# Shaping a minibinder for the molybdopterin synthase catalytic subunit

A tryptophan on a β-strand stands out at this site on the bacterial molybdopterin synthase catalytic subunit, an enzyme component that helps make the molybdenum cofactor. Around it lie a proline, a methionine, other aromatic rings and several charged side chains. Facing them is a helical minibinder of 67 residues. All structures and changes in binding described here come from computation, not experiment.

Target sequence: MIELTHNAIEPAAVLQAARCPAAGAVVLFLGTVREMTDGRKTDSLEYEAYREMAEQQLAKLEGEARQRWSLSQCVVVHRVGQLPVGEISVAIAASAAHRGGAFEAAQWLIDRIKEVVPIWKKEHYGNGTGDWVHGGGDDATTAKQRRDNCQGDVAP

Starting binder: QSIYEAMVEFLIKLRGLLNAKNSKRLFAKVYEAFIAGKSEKEIEKLMKEKMKEARKIRKEDLKKLNQ

Predicted complex (target, then binder):
Amino acid sequence: MIELTHNAIEPAAVLQAARCPAAGAVVLFLGTVREMTDGRKTDSLEYEAYREMAEQQLAKLEGEARQRWSLSQCVVVHRVGQLPVGEISVAIAASAAHRGGAFEAAQWLIDRIKEVVPIWKKEHYGNGTGDWVHGGGDDATTAKQRRDNCQGDVAP
Amino acid sequence: QSIYEAMVEFLIKLRGLLNAKNSKRLFAKVYEAFIAGKSEKEIEKLMKEKMKEARKIRKEDLKKLNQ
Repeated sequence: MIELTHNAIEPAAVLQAARCPAAGAVVLFLGTVREMTDGRKTDSLEYEAYREMAEQQLAKLEGEARQRWSLSQCVVVHRVGQLPVGEISVAIAASAAHRGGAFEAAQWLIDRIKEVVPIWKKEHYGNGTGDWVHGGGDDATTAKQRRDNCQGDVAP
Repeated sequence: QSIYEAMVEFLIKLRGLLNAKNSKRLFAKVYEAFIAGKSEKEIEKLMKEKMKEARKIRKEDLKKLNQ
């Protein structure tokens, strides 16, 4: 199950959708908007997506994760539009017979989403400026500052 | 390889070479052509052109780092 939404993500609903009798483990990952990014106070995030391609890529990743880790359920919800600090930008719930598959699948999904899904985030700072950022510090032009630029903890 | 898979590989390469602003900008040109219903051959040509532009931007970035 995958969703791109302009609505607030309900983490309890995402978790419930991943529960089933066959699952001995459920992992929920939440990406949230942090108040500080790169030493600057974040006012809000804006997520833009190429919806058709983003939905297809999310569906492909969801299917690959289900097959690779024999998941019982897999739920990926990404919010688009402008998000205030503290809001949930992405929720991933993975359920499996055992915890190892659930944890591995959830981590793999968020990392692959950052790489292959056409979703970008723009940070809006309190001074009225904003910059497009790539999740997790994949900015090739700042490789020297890579350690300091890993303050972003959620890519799309 | 489908054109869709080729576009995903192009996206990965852009993100590996460029900052978020430039990778988004160059990918947008290819995606707009795809949505407009351009032929696969036209989209492939555009990806090659934008990859050349991306490598040029990367060279300029590396020159600034080495100064």

That tryptophan is the target's Trp120, and the binder meets the surface around it with its first two helices. Each design below makes one or two substitutions in the baseline, meaning the best binder so far.

## Helix 1 and its partners on helix 2

What happens with R15Q in helix 1 and A20S in helix 2? The design is predicted to bind worse. In the baseline, the binder's Arg15 hydrogen-bonds to the backbone of the target's Lys114, Glu115, Val117 and Ile119 and rests against Trp120 and His134, while the binder's Ala20 lies on the target's Trp132 and Val133. The variant has no reliable placement, and either substitution could be responsible.

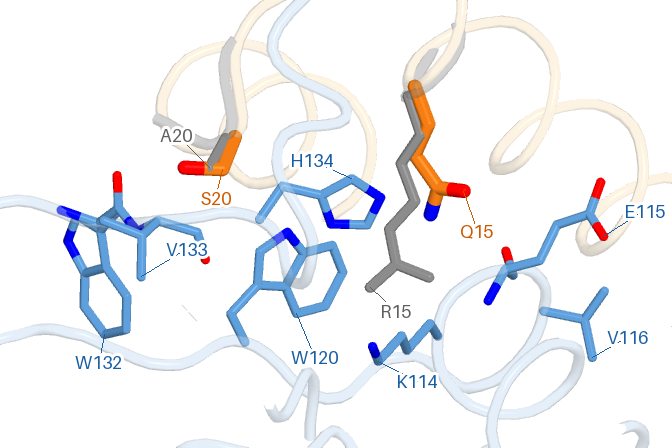
R15Q and A20S, laid onto the baseline pose near the target's Glu115, Trp120 and Trp132, with old side chains in gray, new ones in orange and target residues in blue. In every panel, a dashed line is a polar contact in that particular model; the text counts only contacts that most of the models share.

Suppose R15Q comes with E5D, which shortens an acidic side chain in helix 1? Predicted affinity decreases, and the complex is again poorly defined. The binder's Glu5 only grazes the target's Lys60, so suspicion falls on the lost arginine, though the pair cannot prove it.

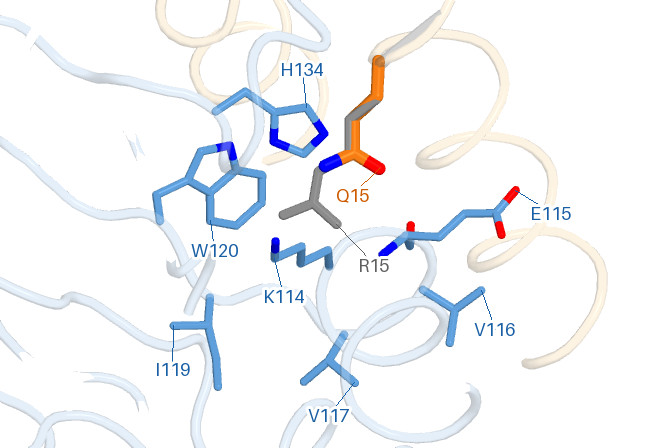
R15Q, laid onto the baseline pose beside the target's Lys114, Glu115, Val117 and Ile119.

How does R15L fare alongside I35Y in helix 2? The calculation disfavors it and finds no dependable pose. Leucine could offer a nonpolar surface to the target's Trp120, but its side chain cannot donate hydrogen bonds. The binder's Ile35 hardly reaches the target's Glu52, and the effect of tyrosine there remains unknown.

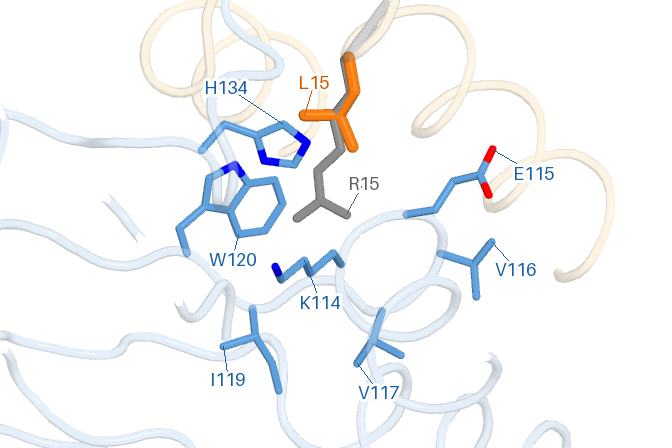
R15L, superimposed on the baseline pose near the target's Glu115, Ile119 and Trp120.

What about I12E, a negative charge in the middle of helix 1? This design is predicted to bind worse. The binder's Ile12 sits against the target's Val116, whereas the glutamate version has no settled position. A carboxylate is probably a poor partner for valine, since it must shed water and gains no polar bond in return.

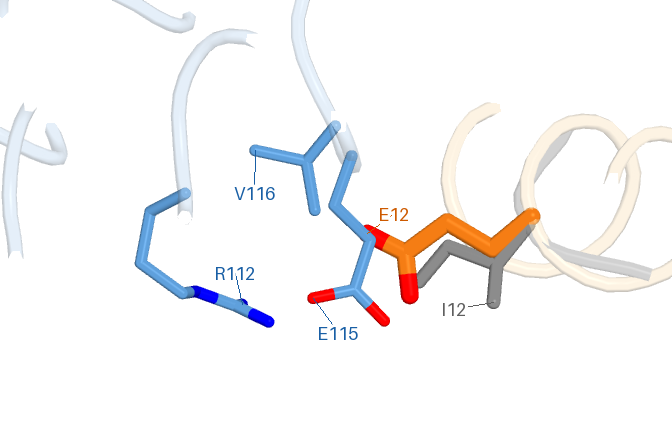
I12E, laid onto the baseline pose by the target's Arg112, Glu115 and Val116.

And R15Q by itself? Predicted affinity decreases, with no trustworthy pose, so this substitution alone is enough to do harm. Arginine's long side chain ends in a flat, charged group that can donate hydrogen bonds to several backbone carbonyls at once. Glutamine, shorter and neutral, probably cannot span the target's backbone from Lys114 to Ile119.

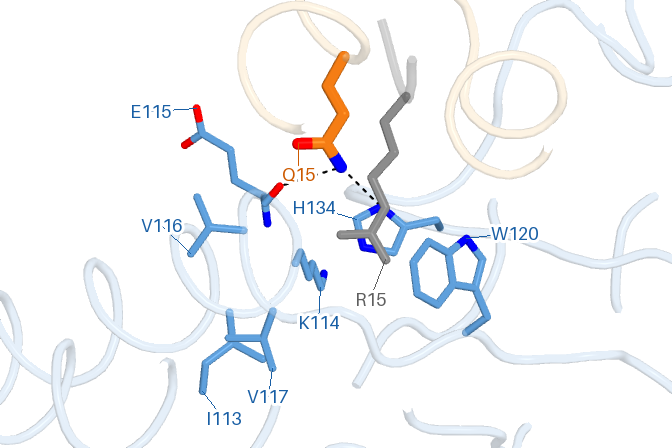
R15Q, shown with the target's Lys114, Glu115, Val117, Trp120 and His134.

What if R15L is paired with Y31V in helix 2? The pair is disfavored by the calculation, which cannot place it with any certainty. Besides giving up the arginine's backbone bonds, it removes the binder's ring that lies on the target's Tyr50 and Met53. Valine offers less surface, but its share of the loss cannot be separated out.

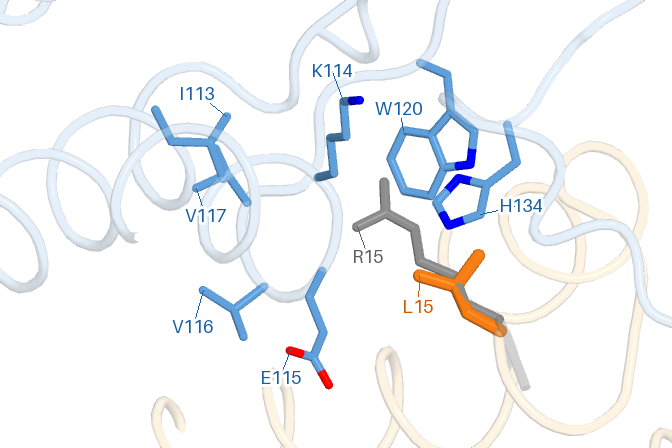
R15L, overlaid on the baseline pose near the target's Lys114, Glu115 and Trp120.

## Around the target's Pro118 and Trp120

Does moving a single methyl group matter, as in L11I in helix 1? It does: the design is predicted to bind far better and becomes the baseline. The binder's Leu11 touches the target's Val116, Pro118 and Trp120, while Ile11 keeps Pro118 and turns to Met53.

Other contacts shift too. The binder gains hydrogen bonds from Ala20's backbone to the target's His134, from Ser23 to Trp120 and from Lys24 to Tyr50. Its Tyr4 loses a hydrogen bond to the target's Gln56, and its Tyr31 comes off Met53. Isoleucine, which branches closer to the backbone, may let both helices seat more snugly.

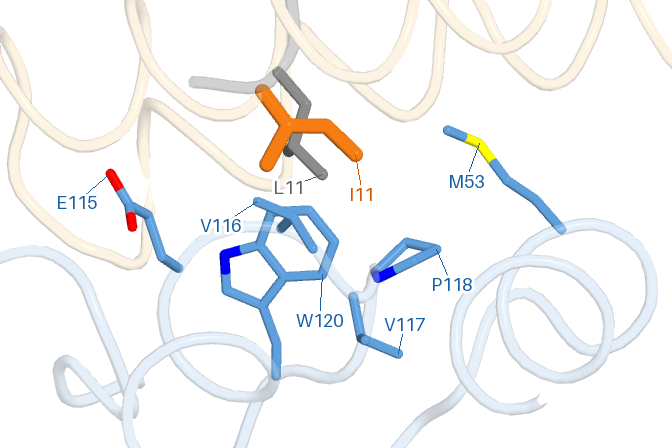
L11I among the target's Met53, Val116, Pro118 and Trp120.

What follows from F27L in helix 2 together with L65V in helix 3? Predicted affinity decreases sharply, and no clear pose emerges. The binder's Phe27 spans the target's Tyr50, Met53, Pro118 and Trp120, a patch well suited to a broad aromatic ring. Its Leu65 has no lasting contact with the target, so the ring is the likelier loss, although an effect on the binder's fold is possible.

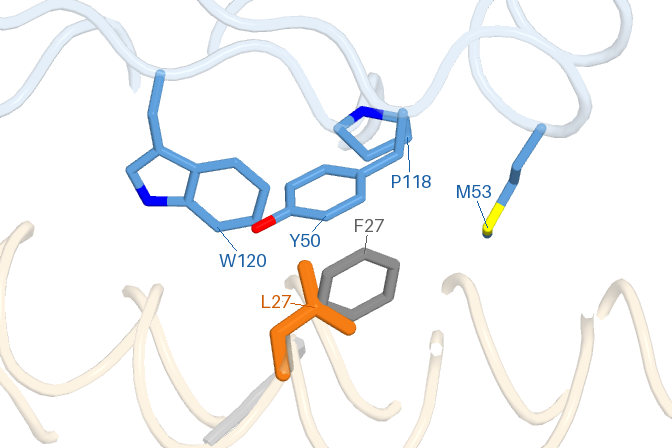
F27L, laid onto the baseline pose among the target's Tyr50, Met53, Pro118 and Trp120.

How does the binder respond to R15A in helix 1 with K24H in helix 2? It is predicted to bind much worse and has no reliable placement. Alanine cannot make the arginine's backbone bonds. The binder's Lys24 forms a salt bridge with the target's Glu48, hydrogen-bonds to Tyr50 and lies along Trp120 and Trp132, tasks for which the shorter, mostly neutral histidine seems ill suited. Both changes could contribute.

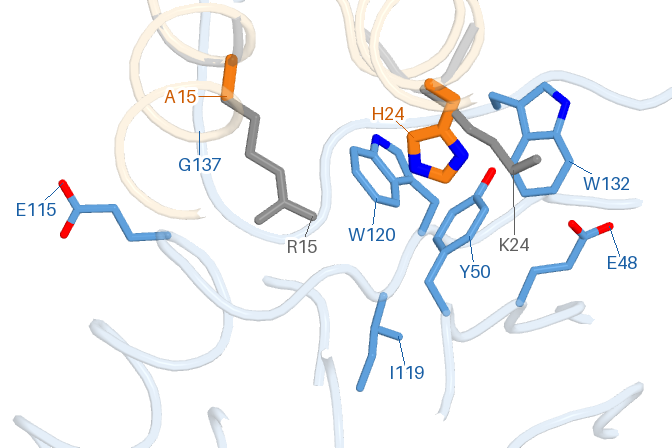
R15A and K24H, superimposed on the baseline pose near the target's Glu48, Tyr50, Glu115, Trp120 and Trp132.

What does a positive charge do in helix 1, with I12K? The calculation strongly disfavors it. The isoleucine's contact with the target's Val116 gives way to an ill-defined complex. Since glutamate and lysine both fare poorly here, the position appears to need a nonpolar side chain rather than a charge of either sign.

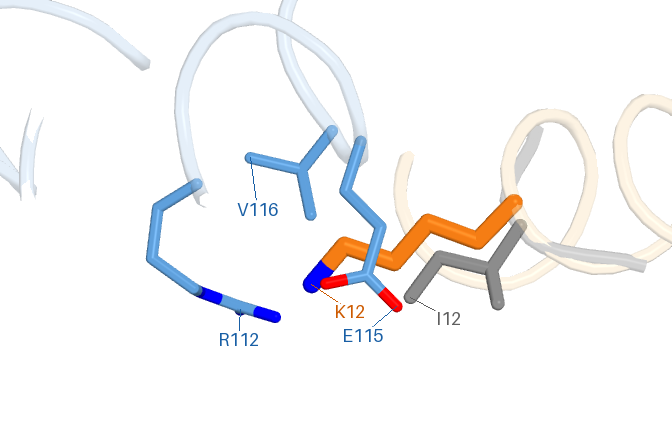
I12K, overlaid on the baseline pose beside the target's Arg112, Glu115 and Val116.

What if I11V trims the binder's new isoleucine by one carbon? Predicted affinity decreases steeply. Val11 touches the target's Val116 instead of Met53 and Pro118, and the binder's Tyr31 loses a hydrogen bond to the target's Glu52. Valine shares isoleucine's early branch and leucine shares its size, so the best fit probably needs both features.

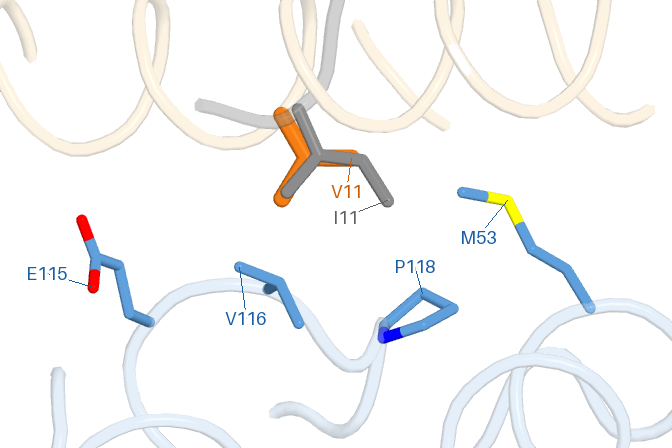
I11V with the target's Met53, Val116 and Pro118.

How do R15Q and A20S behave now that the baseline carries Ile11? The design is predicted to bind far worse, without a dependable pose. The binder's Ala20 now lies against the target's Trp132, Val133 and His134, and its backbone bond to His134 is one that serine could in principle keep. The missing arginine may well explain the result, leaving serine's effect unresolved.

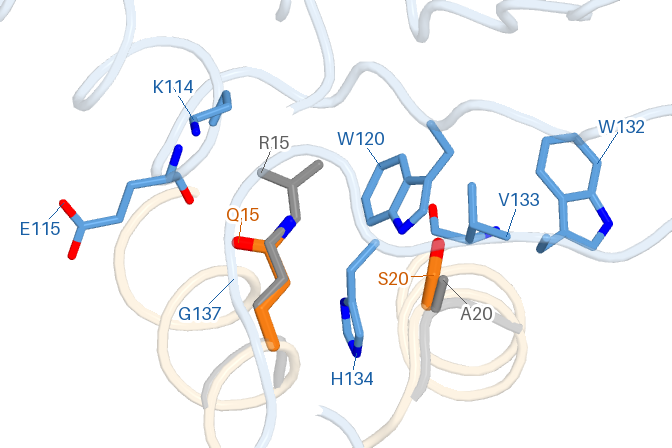
R15Q and A20S, laid onto the baseline pose near the target's Glu115, Trp120, Trp132 and His134.

## The edges of the interface

What comes of K21R, exchanging one positive side chain for another early in helix 2? The calculation favors it, and it joins the baseline. The binder's Lys21 rests on the target's Trp132, and Arg21 keeps that contact while adding a salt bridge to Asp131. Arginine's longer reach and broad charged tip plausibly let it serve both neighbors. The gain comes even though the binder's Tyr31 loses its hydrogen bond to the target's Glu52.

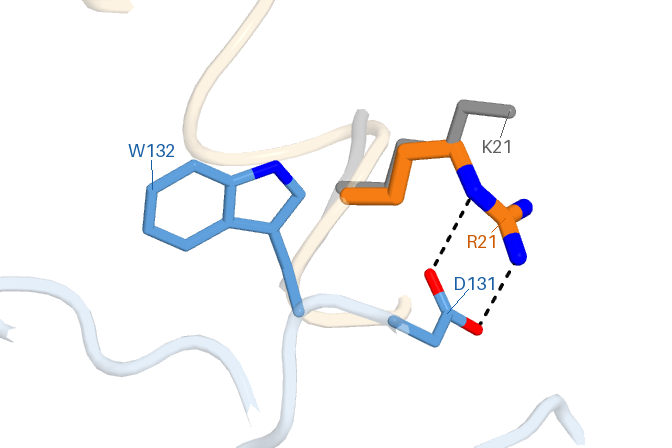
K21R beside the target's Asp131 and Trp132.

And Y4I in helix 1 combined with A28S in helix 2? This design is predicted to bind better, so both substitutions are carried forward. The binder's Tyr4 touches the target's Met53 and Gln56, while the smaller Ile4 keeps only Gln56. The binder's Ser28 stays against the target's Tyr50, as alanine did, and its hydroxyl adds a hydrogen bond to that residue. The new bond is an appealing explanation, but neither substitution is tested alone.

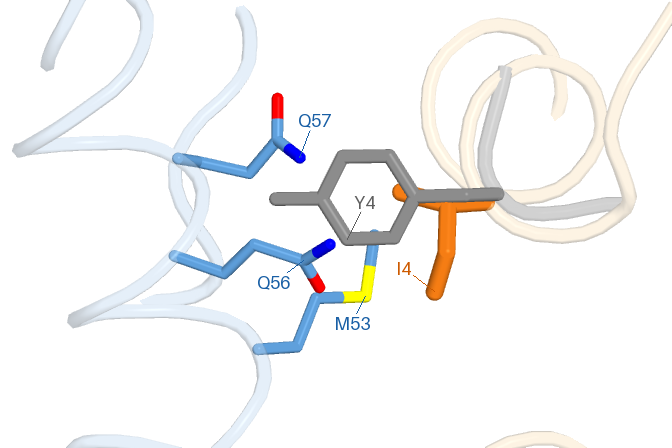
Y4I near the target's Met53, Gln56 and Gln57.

Does L17M, at the end of helix 1, make a difference? Predicted affinity stays about the same, and the baseline keeps leucine. The binder's Leu17 has no regular partner on the target, and the flexible methionine only brushes the target's Arg146. The binder's Ile12 also picks up a contact with the target's Glu115, but these small additions seem to count for little.

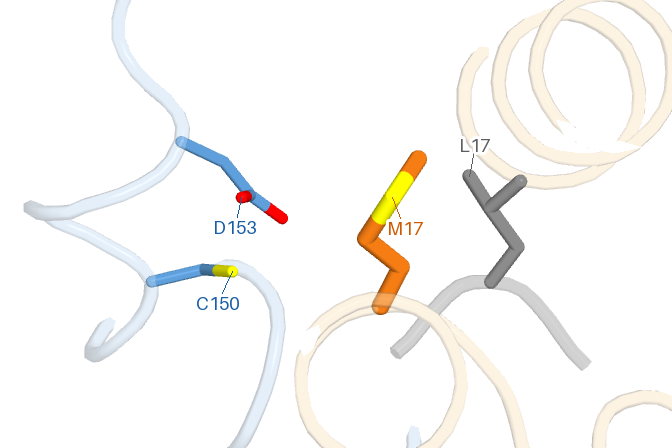
L17M, shown with the target's Cys150 and Asp153.

What about the smaller, more polar side chain of I35T in helix 2? The calculation is essentially indifferent, so isoleucine stays. In this baseline the binder's Ile35 leans on the target's Glu52, and its Tyr31 hydrogen-bonds to that residue's backbone. With threonine both contacts disappear, which suggests that this edge contributes little.

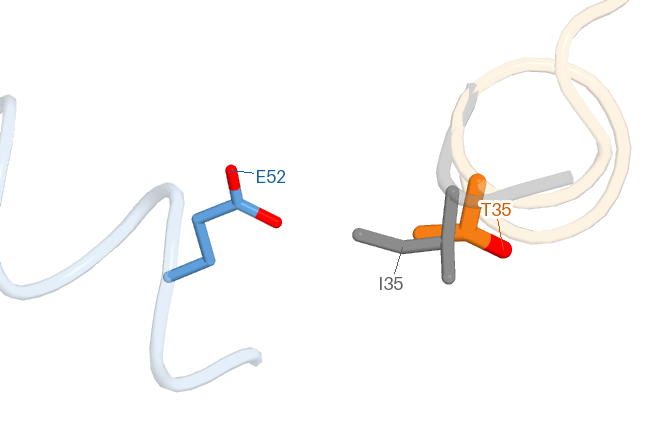
I35T next to the target's Glu52.

## Helices 1 and 3

How does R15L do on its own in the present baseline? It is predicted to bind far worse, with no settled pose. The binder's Arg15 still bonds to the target's backbone and lies against Glu115, Trp120 and His134. Leucine, like glutamine, falls short as a lone substitution, suggesting that neither a nonpolar surface nor a neutral polar tip replaces arginine's reach and charged hydrogen-bond donors.

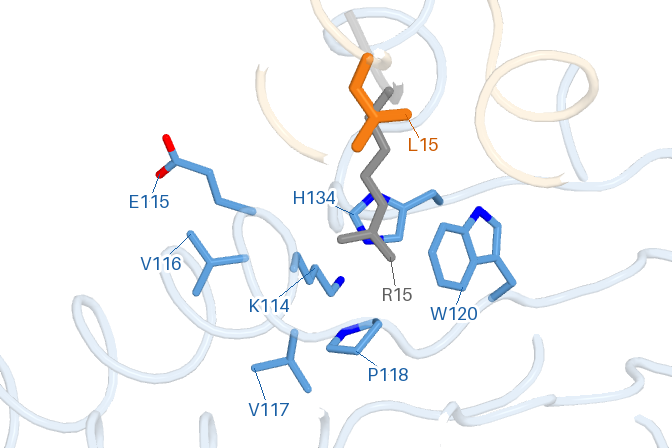
R15L, shown with the target's Lys114, Glu115, Val117, Trp120 and His134.

What happens when V8F puts a large ring on helix 1? The design is strongly disfavored by the calculation. The binder's Val8 fits against the target's Gln57 and Val116, and Phe8 keeps both while also reaching Lys60. Farther away, however, the backbone of the binder's Ala20 loses its hydrogen bond to the target's His134. The ring may push the binder out of its best position, so touching more residues need not mean a better fit.

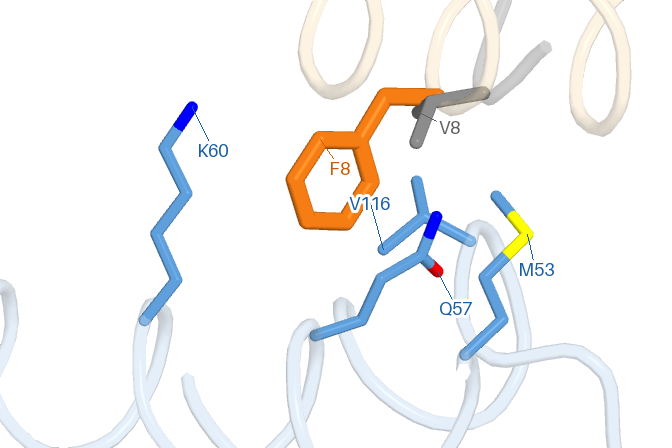
V8F among the target's Met53, Gln57, Lys60 and Val116.

Does L62I, another leucine-to-isoleucine exchange, have an effect in helix 3? Predicted affinity is largely unchanged, and the baseline stands. Neither side chain keeps up a contact with the target. The same exchange that matters so much at the binder's position 11 probably has no target surface to fit here.

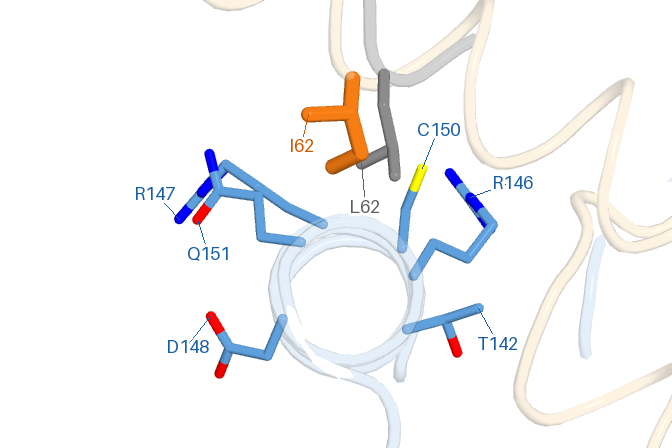
L62I, shown with the target's Thr142, Arg146, Arg147 and Cys150.

## What this target wants

The best design overall carries Y4I, L11I, K21R and A28S. It is predicted to bind far better than the starting binder, with a well-defined modelled interface.

Final binder: QSIIEAMVEFIIKLRGLLNARNSKRLFSKVYEAFIAGKSEKEIEKLMKEKMKEARKIRKEDLKKLNQ

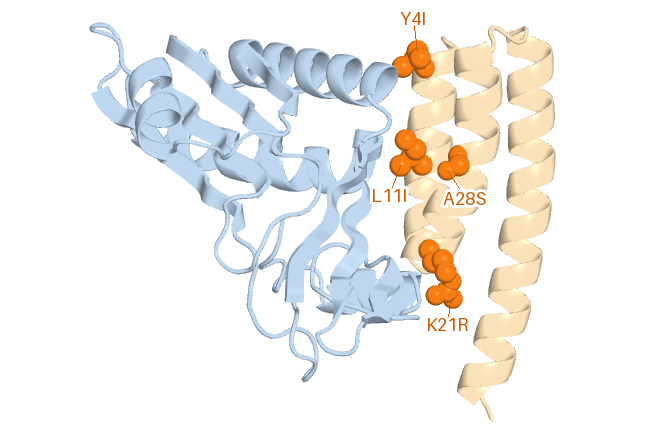
The whole final complex, with the target in pale blue, the binder in pale orange and side chains that differ from the start as orange spheres.

The predictions favor an arginine at binder position 15, bonded to the target's backbone at Lys114, Glu115, Val117 and Ile119. Beside it they favor closely fitted nonpolar side chains: isoleucine at 11 against the target's Met53 and Pro118, and a compact valine at 8 and isoleucine at 12 against Val116.

On helix 2, the favored design keeps Phe27 over the patch around the target's Trp120 and Lys24 paired with the target's Glu48, though these are changed only in combination with other positions. Arginine at 21 is preferred to lysine, apparently because it reaches the target's Asp131 while lying on Trp132. The binder's Ile4 and Ser28 are favored as a pair, with the serine bonding to the target's Tyr50. Binder positions 17, 35 and 62 tolerate the substitutions tried.

The predictions argue against replacing the binder's Arg15, putting either charge at 12, using leucine or valine at 11, or placing a bulky ring at 8.